# Nanobody design against an anti-sigma factor antagonist

The target is an anti-sigma factor antagonist from Paracoccaceae.

Target sequence: MEFDINASDGATIITVQAARIDAAVAIRFKDLMQEATDGLDGRIILDLTQVDFIDSSGLGAIVASMKQLQPGQKLELASLNTNVDKVFRLTRMDTVFPIHNDIRTAVSSHAG

Starting nanobody (numbered sequentially, like the target, with no antibody scheme): EVQLVESGGGLVQAGGSLRLSCVASGITGYILLMAWYRQPPGNERDWVATIVGDFTFYADSVKGRFTVSRDNAKNTLYLQMNSLEPEDTATYYCWDEDHQIWGQGTLVTVSS

A model of the two together, with the target as the first chain:
Amino acid sequence: MEFDINASDGATIITVQAARIDAAVAIRFKDLMQEATDGLDGRIILDLTQVDFIDSSGLGAIVASMKQLQPGQKLELASLNTNVDKVFRLTRMDTVFPIHNDIRTAVSSHAG
Amino acid sequence: EVQLVESGGGLVQAGGSLRLSCVASGITGYILLMAWYRQPPGNERDWVATIVGDFTFYADSVKGRFTVSRDNAKNTLYLQMNSLEPEDTATYYCWDEDHQIWGQGTLVTVSS
Repeated sequence: MEFDINASDGATIITVQAARIDAAVAIRFKDLMQEATDGLDGRIILDLTQVDFIDSSGLGAIVASMKQLQPGQKLELASLNTNVDKVFRLTRMDTVFPIHNDIRTAVSSHAG
Repeated sequence: EVQLVESGGGLVQAGGSLRLSCVASGITGYILLMAWYRQPPGNERDWVATIVGDFTFYADSVKGRFTVSRDNAKNTLYLQMNSLEPEDTATYYCWDEDHQIWGQGTLVTVSS
């Protein structure tokens, strides 16, 4: 599991380069998120375009990564496929994270 | 066979407290992602709370009054309900995301 990190229009885009965020990679995911978000300001958009599956350990890692952010940082999600979106909706984590249909929409939805 | 069994429901006066339990049987290991829902008489099932790892999230209508906790050694999810109101009257269900199963429900009636 690797991250591709790009800046775009005042936001940091973190692309998860893996098909799964599950128990096998949850610790690696949290470590990569901590490294990627350390020292950033503002919006952080997690691009899940390549992710096909998230289990409870994977969702827990995403929540833990959100909770470790500094004041003034904000974790947002983008490009959830149907299966991943269902996990967030059934657990009501769609009320915890801003979720965008794609990166273009995510970047343009805020004036900053 | 995997099953969830809720218990602890009953009749309580407004302002009172109840603690609900949800015991998972036929499951070994941790229950990392679980939720409480409730179905008021004649209404749809509403989300109440979710626990993800060590983190908890609540519907606005129950924040500050309800607390979710978990005992992993017993595979048991708890819902502590304080300051109960007549509007809390419902059948309460637990949901296990990893196994995608509901419990049978436990009825809570709050009288004024």

Every structure and every effect on binding described here is predicted by computation, not measured.

## CDR1 and CDR2 against the target's helices

Round 1. The binder's Phe55, in CDR2, rests against the target's Val63, Ala64 and Lys67. What is the predicted binding outcome of F55T?

Result: No meaningful shift, so the starting design remains the current lead. The variant cannot be placed reliably on the target, leaving it unclear why losing the ring costs so little.

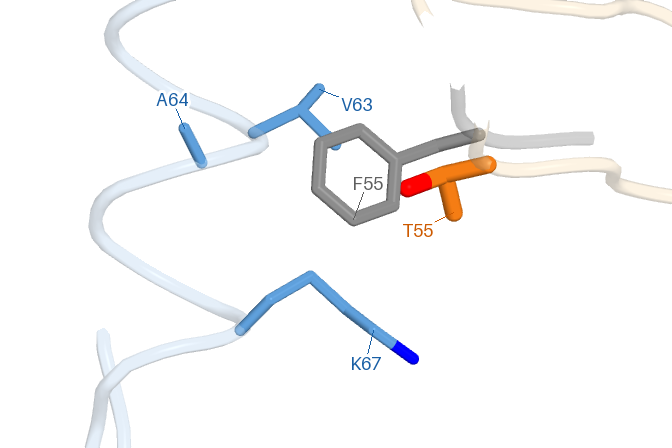
F55T near the target's Val63, Ala64 and Lys67, with the old side chain in gray, the new one in orange and target residues in blue. Dashes in these pictures mark polar contacts in a single prediction; the description keeps to bonds found in a majority of the models.

Round 2. Val52, also in the binder's CDR2, touches the target's Leu59. What does V52Q do to modelled binding?

Result: It impairs binding and is dropped. No dependable pose emerges, but a polar amide is probably a poor partner for a leucine side chain.

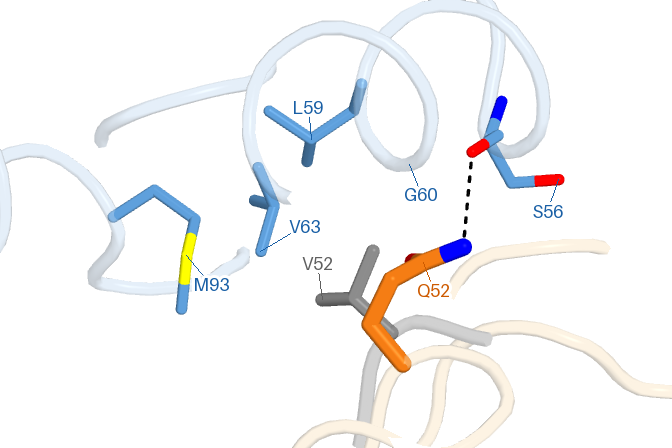
V52Q with the target's Ser56, Leu59, Gly60, Val63 and Met93.

Round 3. The binder's Leu33, in CDR1, lies against the target's Ser56, Leu59 and Thr91. True or false: L33R is predicted to make the nanobody a weaker binder?

Result: True, and Leu33 stays. The variant's position is uncertain. Arginine may be too long and too costly to bury among these uncharged residues.

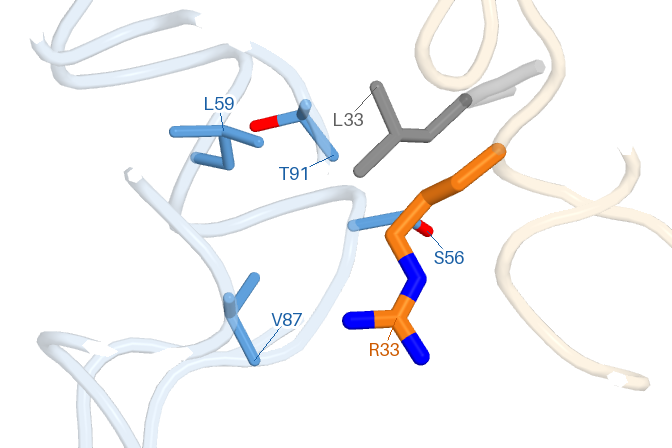
L33R with the target's Ser56, Leu59, Val87 and Thr91.

Round 4. The binder's Phe55 still meets the target's Val63, Ala64 and Lys67. What outcome is computed for F55W?

Result: Little change, and the current lead stands. Again there is no trustworthy pose. With threonine and tryptophan faring alike, size at this position seems to matter little in the starting design.

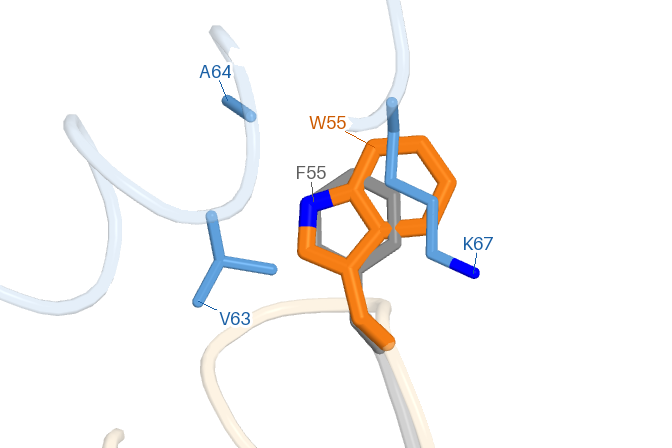
F55W with the target's Val63, Ala64 and Lys67.

Round 5. The binder's Val52 has one target partner, Leu59. How does V52F affect predicted binding?

Result: It impairs binding, so valine is retained. No reliable pose shows why. Phenylalanine keeps the position nonpolar, but its rigid ring may be too bulky beside the target's helix.

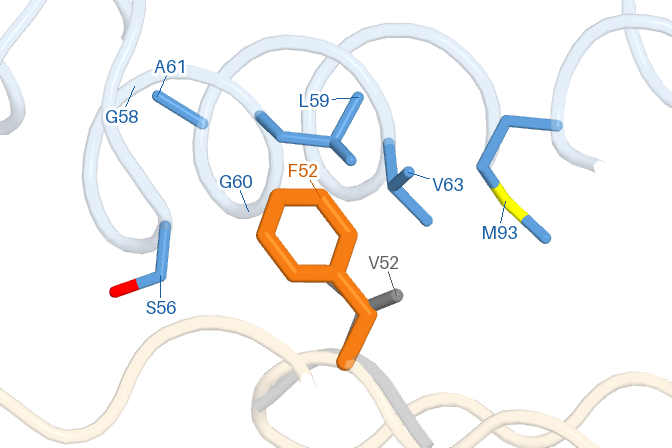
V52F, laid onto the earlier design's pose, with the target's Leu59, Gly60, Val63 and neighbors.

## The contact at target Ser56 and the CDR2 loop

Round 6. Asp98, in the binder's CDR3, hydrogen-bonds to both the backbone and the side chain of the target's Ser56. True or false: D98N is expected to weaken binding?

Result: True, and it is discarded. The pose is unresolved. Asparagine has nearly the same shape but no charge, so it may accept these hydrogen bonds less effectively.

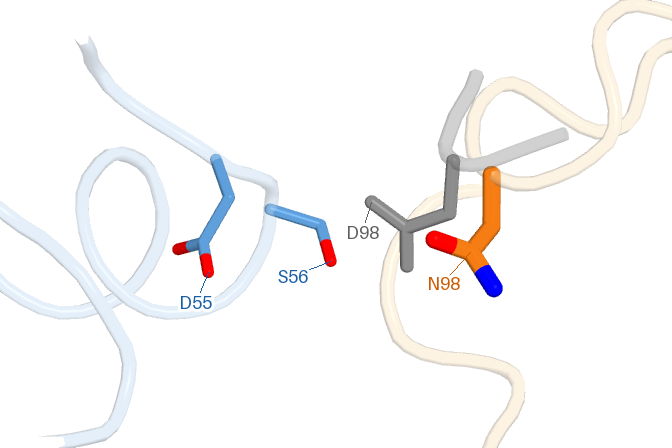
D98N with the target's Asp55 and Ser56.

Round 7. The binder's Val52 still sits against the target's Leu59. What is the modelled outcome of V52A?

Result: A reduction, leaving the current lead unchanged. The variant has no settled pose, though a lone methyl group plausibly falls short of the target's Leu59.

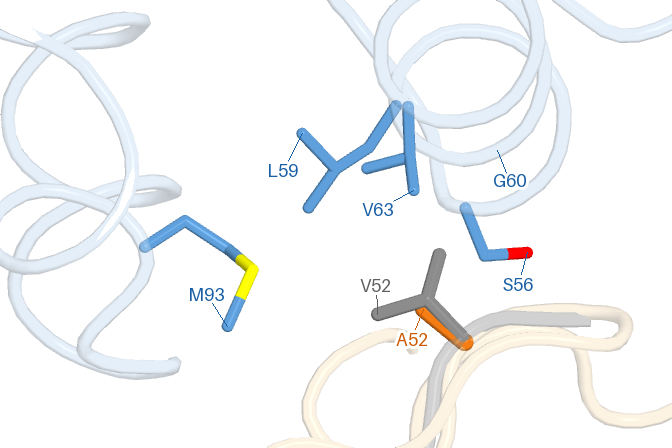
V52A, laid onto the earlier design's pose, with the target's Ser56, Leu59, Gly60, Val63 and Met93.

Round 8. Phe57, in the binder's CDR2, spreads across the target's Val63, Met66, Lys67, Met93 and Val96. What does F57V do to predicted binding?

Result: It enhances binding, and the variant becomes the current lead. Val57 touches only the target's Val96. However, the binder's Phe55 leaves target Ala64 and picks up Met66 and Met93, while the binder's Asp54 forms a salt bridge with target Lys67. The smaller side chain apparently lets the loop settle, with a neighboring ring taking over much of the hydrophobic patch.

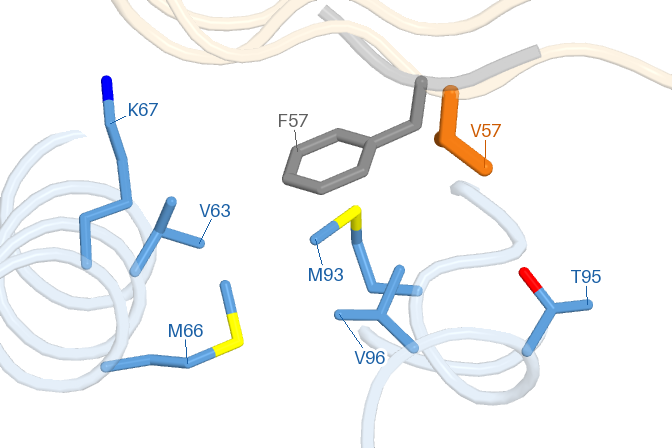
F57V with the target's Val63, Met66, Lys67, Met93, Thr95 and Val96.

Round 9. The binder's Asp54, in CDR2, now pairs with the target's Lys67. True or false: D54H makes the nanobody a weaker binder in the computation?

Result: True, by a wide margin, and Asp54 stays. No credible pose is found. Histidine cannot supply the negative charge for that salt bridge, though it might also disturb the shape of the loop.

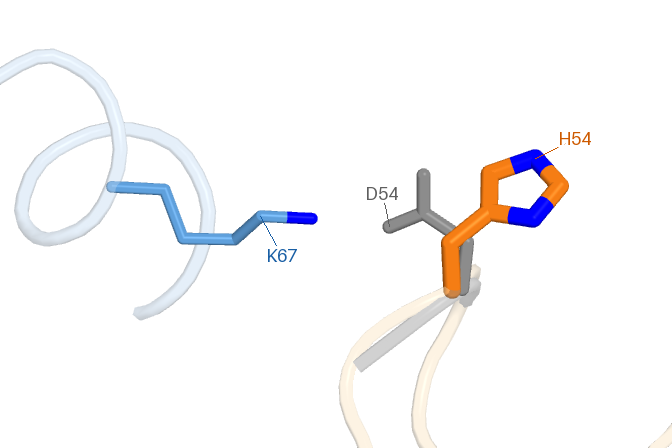
D54H, laid onto the earlier design's pose, with the target's Lys67.

Round 10. In the current lead, the binder's Val52 still contacts only the target's Leu59. What is the predicted outcome of V52L?

Result: An improvement, carried forward alongside F57V. Leu52 reaches the target's Leu59, Gly60 and Val63. Glycine leaves a hollow on a helix surface, which leucine probably fills better than short alanine, polar glutamine or rigid phenylalanine. The gain comes even though the binder's Asp54 loses its salt bridge and its Asp98 loses the bond to the backbone of target Ser56. That salt bridge therefore looks dispensable here.

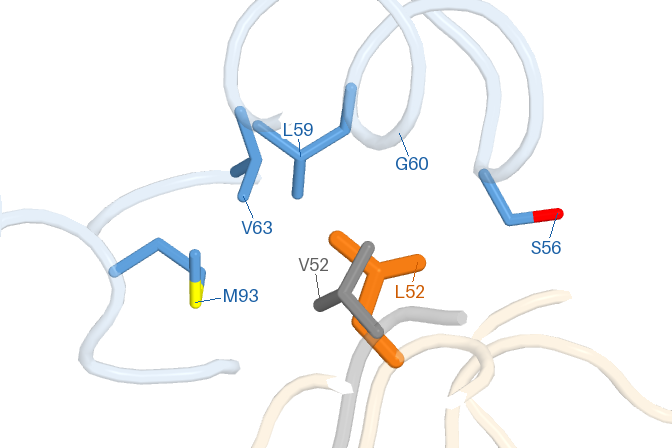
V52L with the target's Ser56, Leu59, Gly60, Val63 and Met93.

## The CDR3 and CDR2 sides of the interface

Round 11. The binder's Asp98 retains one hydrogen bond to the target's Ser56. How does D98Q change computed binding?

Result: It impairs binding and is not kept. Gln98 makes no lasting contact with the target, and the binder's Glu97 loses touch with target Thr91. Since both amides do worse, this spot seems to prefer a negatively charged acceptor.

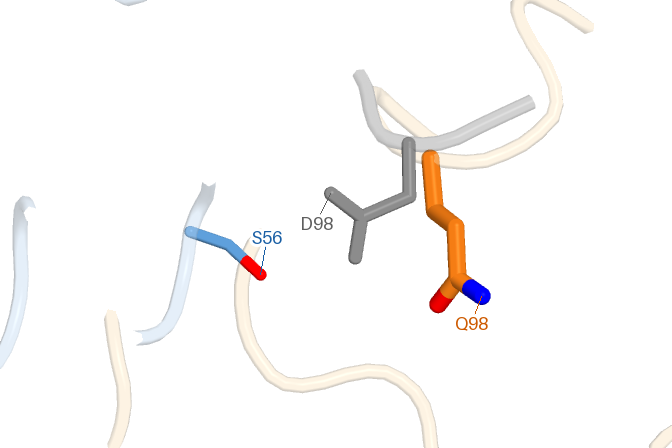
D98Q with the target's Ser56.

Round 12. The binder's Phe55 now covers the target's Val63, Met66, Met93 and Val96. True or false: F55D is predicted to weaken binding?

Result: True, and severely, so Phe55 remains. The variant cannot be positioned with confidence. Neutral replacements were tolerated in the starting design, but a charge is probably costly against four hydrophobic side chains. The ring may also matter more now that the binder's Phe57 is gone.

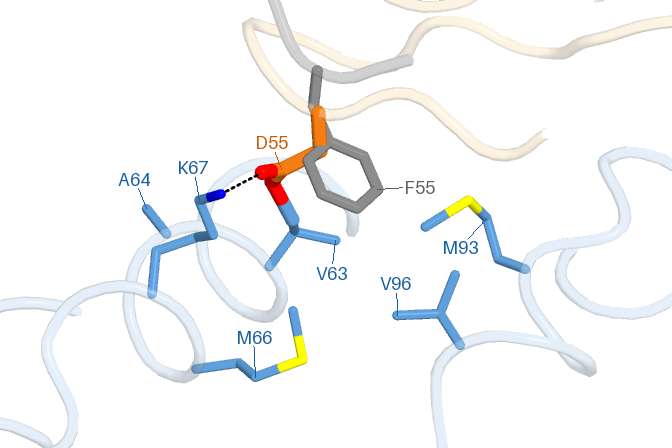
F55D with the target's Val63, Ala64, Met66, Lys67, Met93 and Val96.

Round 13. Glu97, in the binder's CDR3, leans on the target's Thr91. What binding outcome is expected for E97F?

Result: A large improvement, and E97F joins F57V and V52L in the current lead. Phe97 contacts the target's Asp55, Ser56, Val87 and Thr91. The binder's Trp95 now meets target Leu90 and Thr91, and its Asp98 regains the bond to the backbone of target Ser56. The ring likely fills a partly nonpolar recess and steadies CDR3. Removing a negative charge near the target's Asp55 may help too.

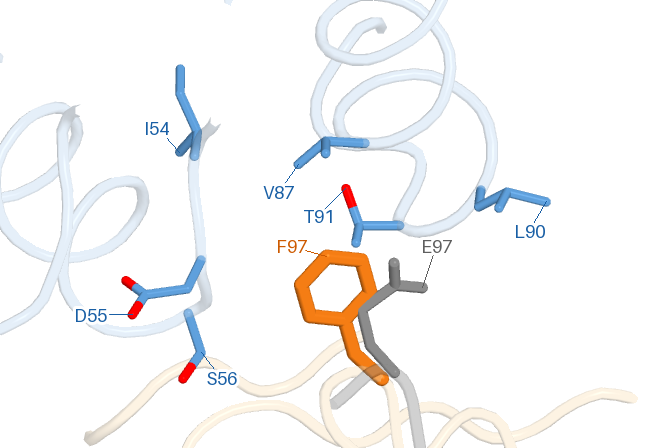
E97F with the target's Ile54, Asp55, Ser56, Val87, Leu90 and Thr91.

Round 14. The binder's Phe55 continues to cover the target's Val63, Met66, Met93 and Val96. What does F55Y do to modelled binding?

Result: It leaves binding essentially unchanged, and the current lead keeps phenylalanine. Tyr55 holds the same four partners and adds the target's Lys67. The ring presumably does the same job, with little benefit from the hydroxyl.

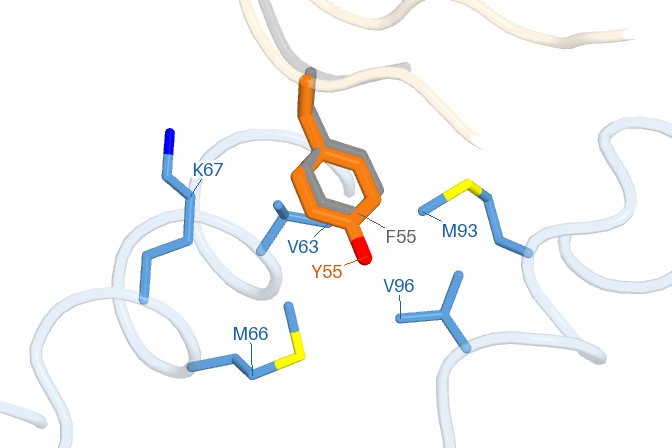
F55Y with the target's Val63, Met66, Lys67, Met93 and Val96.

## Packing around target Thr91 and Gly60

Round 15. The binder's Phe97 sits among the target's Asp55, Ser56, Val87 and Thr91. True or false: F97W is computed to give a weaker binder?

Result: True, so it is set aside. Trp97 keeps only target Val87 and Thr91. The binder's Trp95 slips off target Thr91, and its Asp98 loses the backbone bond to target Ser56. The salt bridge from binder Asp54 to target Lys67 returns but does not compensate. The double ring seems too large to seat without shifting its neighbors.

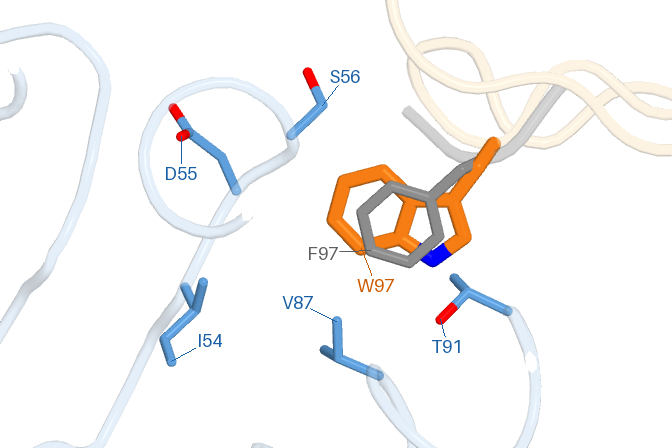
F97W with the target's Ile54, Asp55, Ser56, Val87 and Thr91.

Round 16. The current lead still has Phe97 against the target's Asp55, Ser56, Val87 and Thr91. What is the predicted outcome of F97H?

Result: A large reduction, and Phe97 stays. His97 touches only target Thr91, and the binder's Asp98 again loses its backbone bond to target Ser56. Aromaticity alone appears insufficient, with histidine probably too small and polar for this recess.

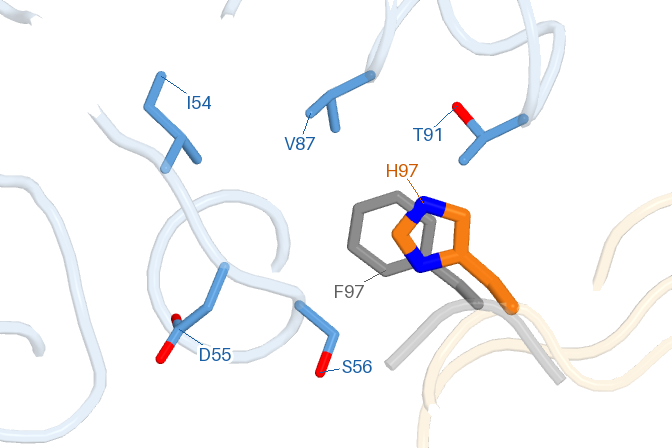
F97H with the target's Ile54, Asp55, Ser56, Val87 and Thr91.

Round 17. Trp95, at the start of the binder's CDR3, lies against the target's Leu90 and Thr91. How does W95P affect expected binding?

Result: It impairs binding greatly and is rejected. Pro95 has no stable target contact. The binder's Phe97 shifts toward target Leu90 and away from Asp55, Ser56 and Val87. Proline both removes a broad ring and constrains the backbone, and either change could displace the loop.

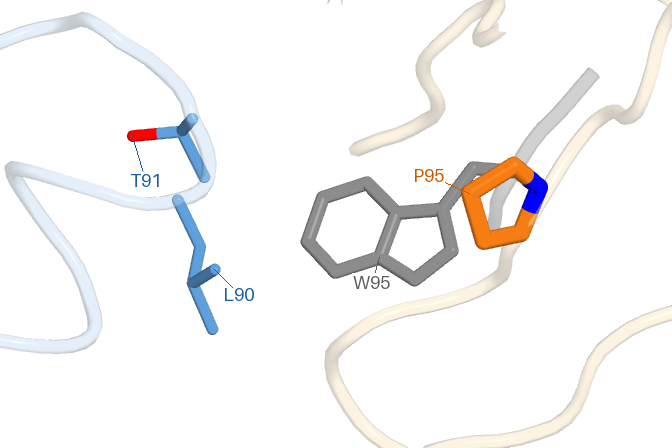
W95P with the target's Leu90 and Thr91.

Round 18. The binder's Leu52 spans the target's Leu59, Gly60 and Val63. True or false: L52T is predicted to make binding weaker?

Result: True, so leucine is kept. Thr52 reaches only target Val63, although the binder's Leu33 picks up target Leu59. Threonine is likely too short and polar to fill the hollow, consistent with leucine's advantage over the similarly sized valine.

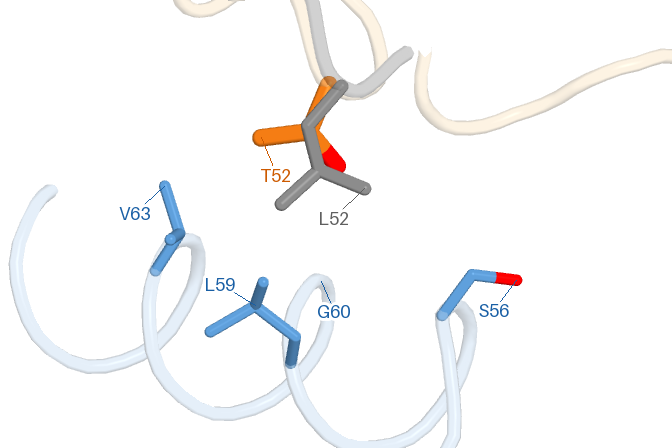
L52T with the target's Ser56, Leu59, Gly60 and Val63.

## What this target wants from a binder

The best design is the one from round 13, carrying F57V, V52L and E97F. It is predicted to bind far better than the starting nanobody, with moderate confidence in the modelled interface.

Final sequence: EVQLVESGGGLVQAGGSLRLSCVASGITGYILLMAWYRQPPGNERDWVATILGDFTVYADSVKGRFTVSRDNAKNTLYLQMNSLEPEDTATYYCWDFDHQIWGQGTLVTVSS

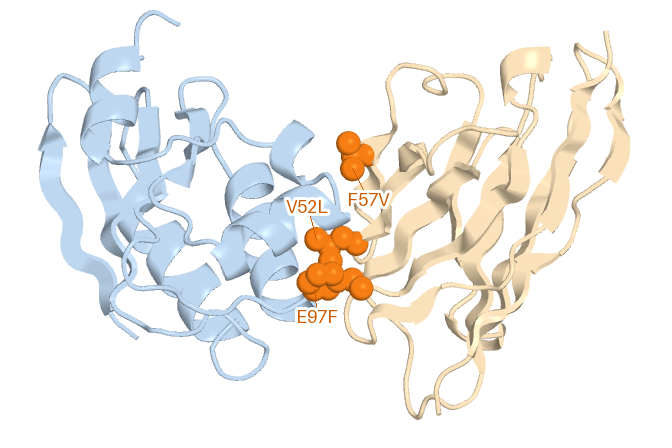
The final complex, with the target in pale blue, the binder in pale orange and the side chains that differ from the start as orange spheres.

The predictions favor well-fitted hydrophobic side chains on a largely helical target surface. In CDR2, they favor leucine at binder position 52, over the target's Leu59, Gly60 and Val63. Phenylalanine or tyrosine at binder position 55 covers the target's Val63, Met66, Met93 and Val96, and a small valine at 57 appears to leave that ring room.

In CDR3, they favor phenylalanine at binder position 97, between the target's Ser56, Val87 and Thr91. It is flanked by the binder's Trp95, on target Leu90 and Thr91, and its Asp98, hydrogen-bonded to target Ser56. The binder's Leu33 adds packing on target Ser56 and Thr91. Binder Tyr37 and Thr50 bond to the backbone of target Leu90 and Thr91 respectively, while binder Leu32 and Trp47 touch target Ser56 and Arg92, but these four were never varied.

On the binder, the predictions argue against arginine at 33, aspartate at 55, proline at 95, amides at 98, and small, polar or oversized side chains at 52 and 97. Histidine at 54 is also disfavored, although the final design does without that position's salt bridge. Overall, they favor side chains that fit their own spot and let their neighbors pack too.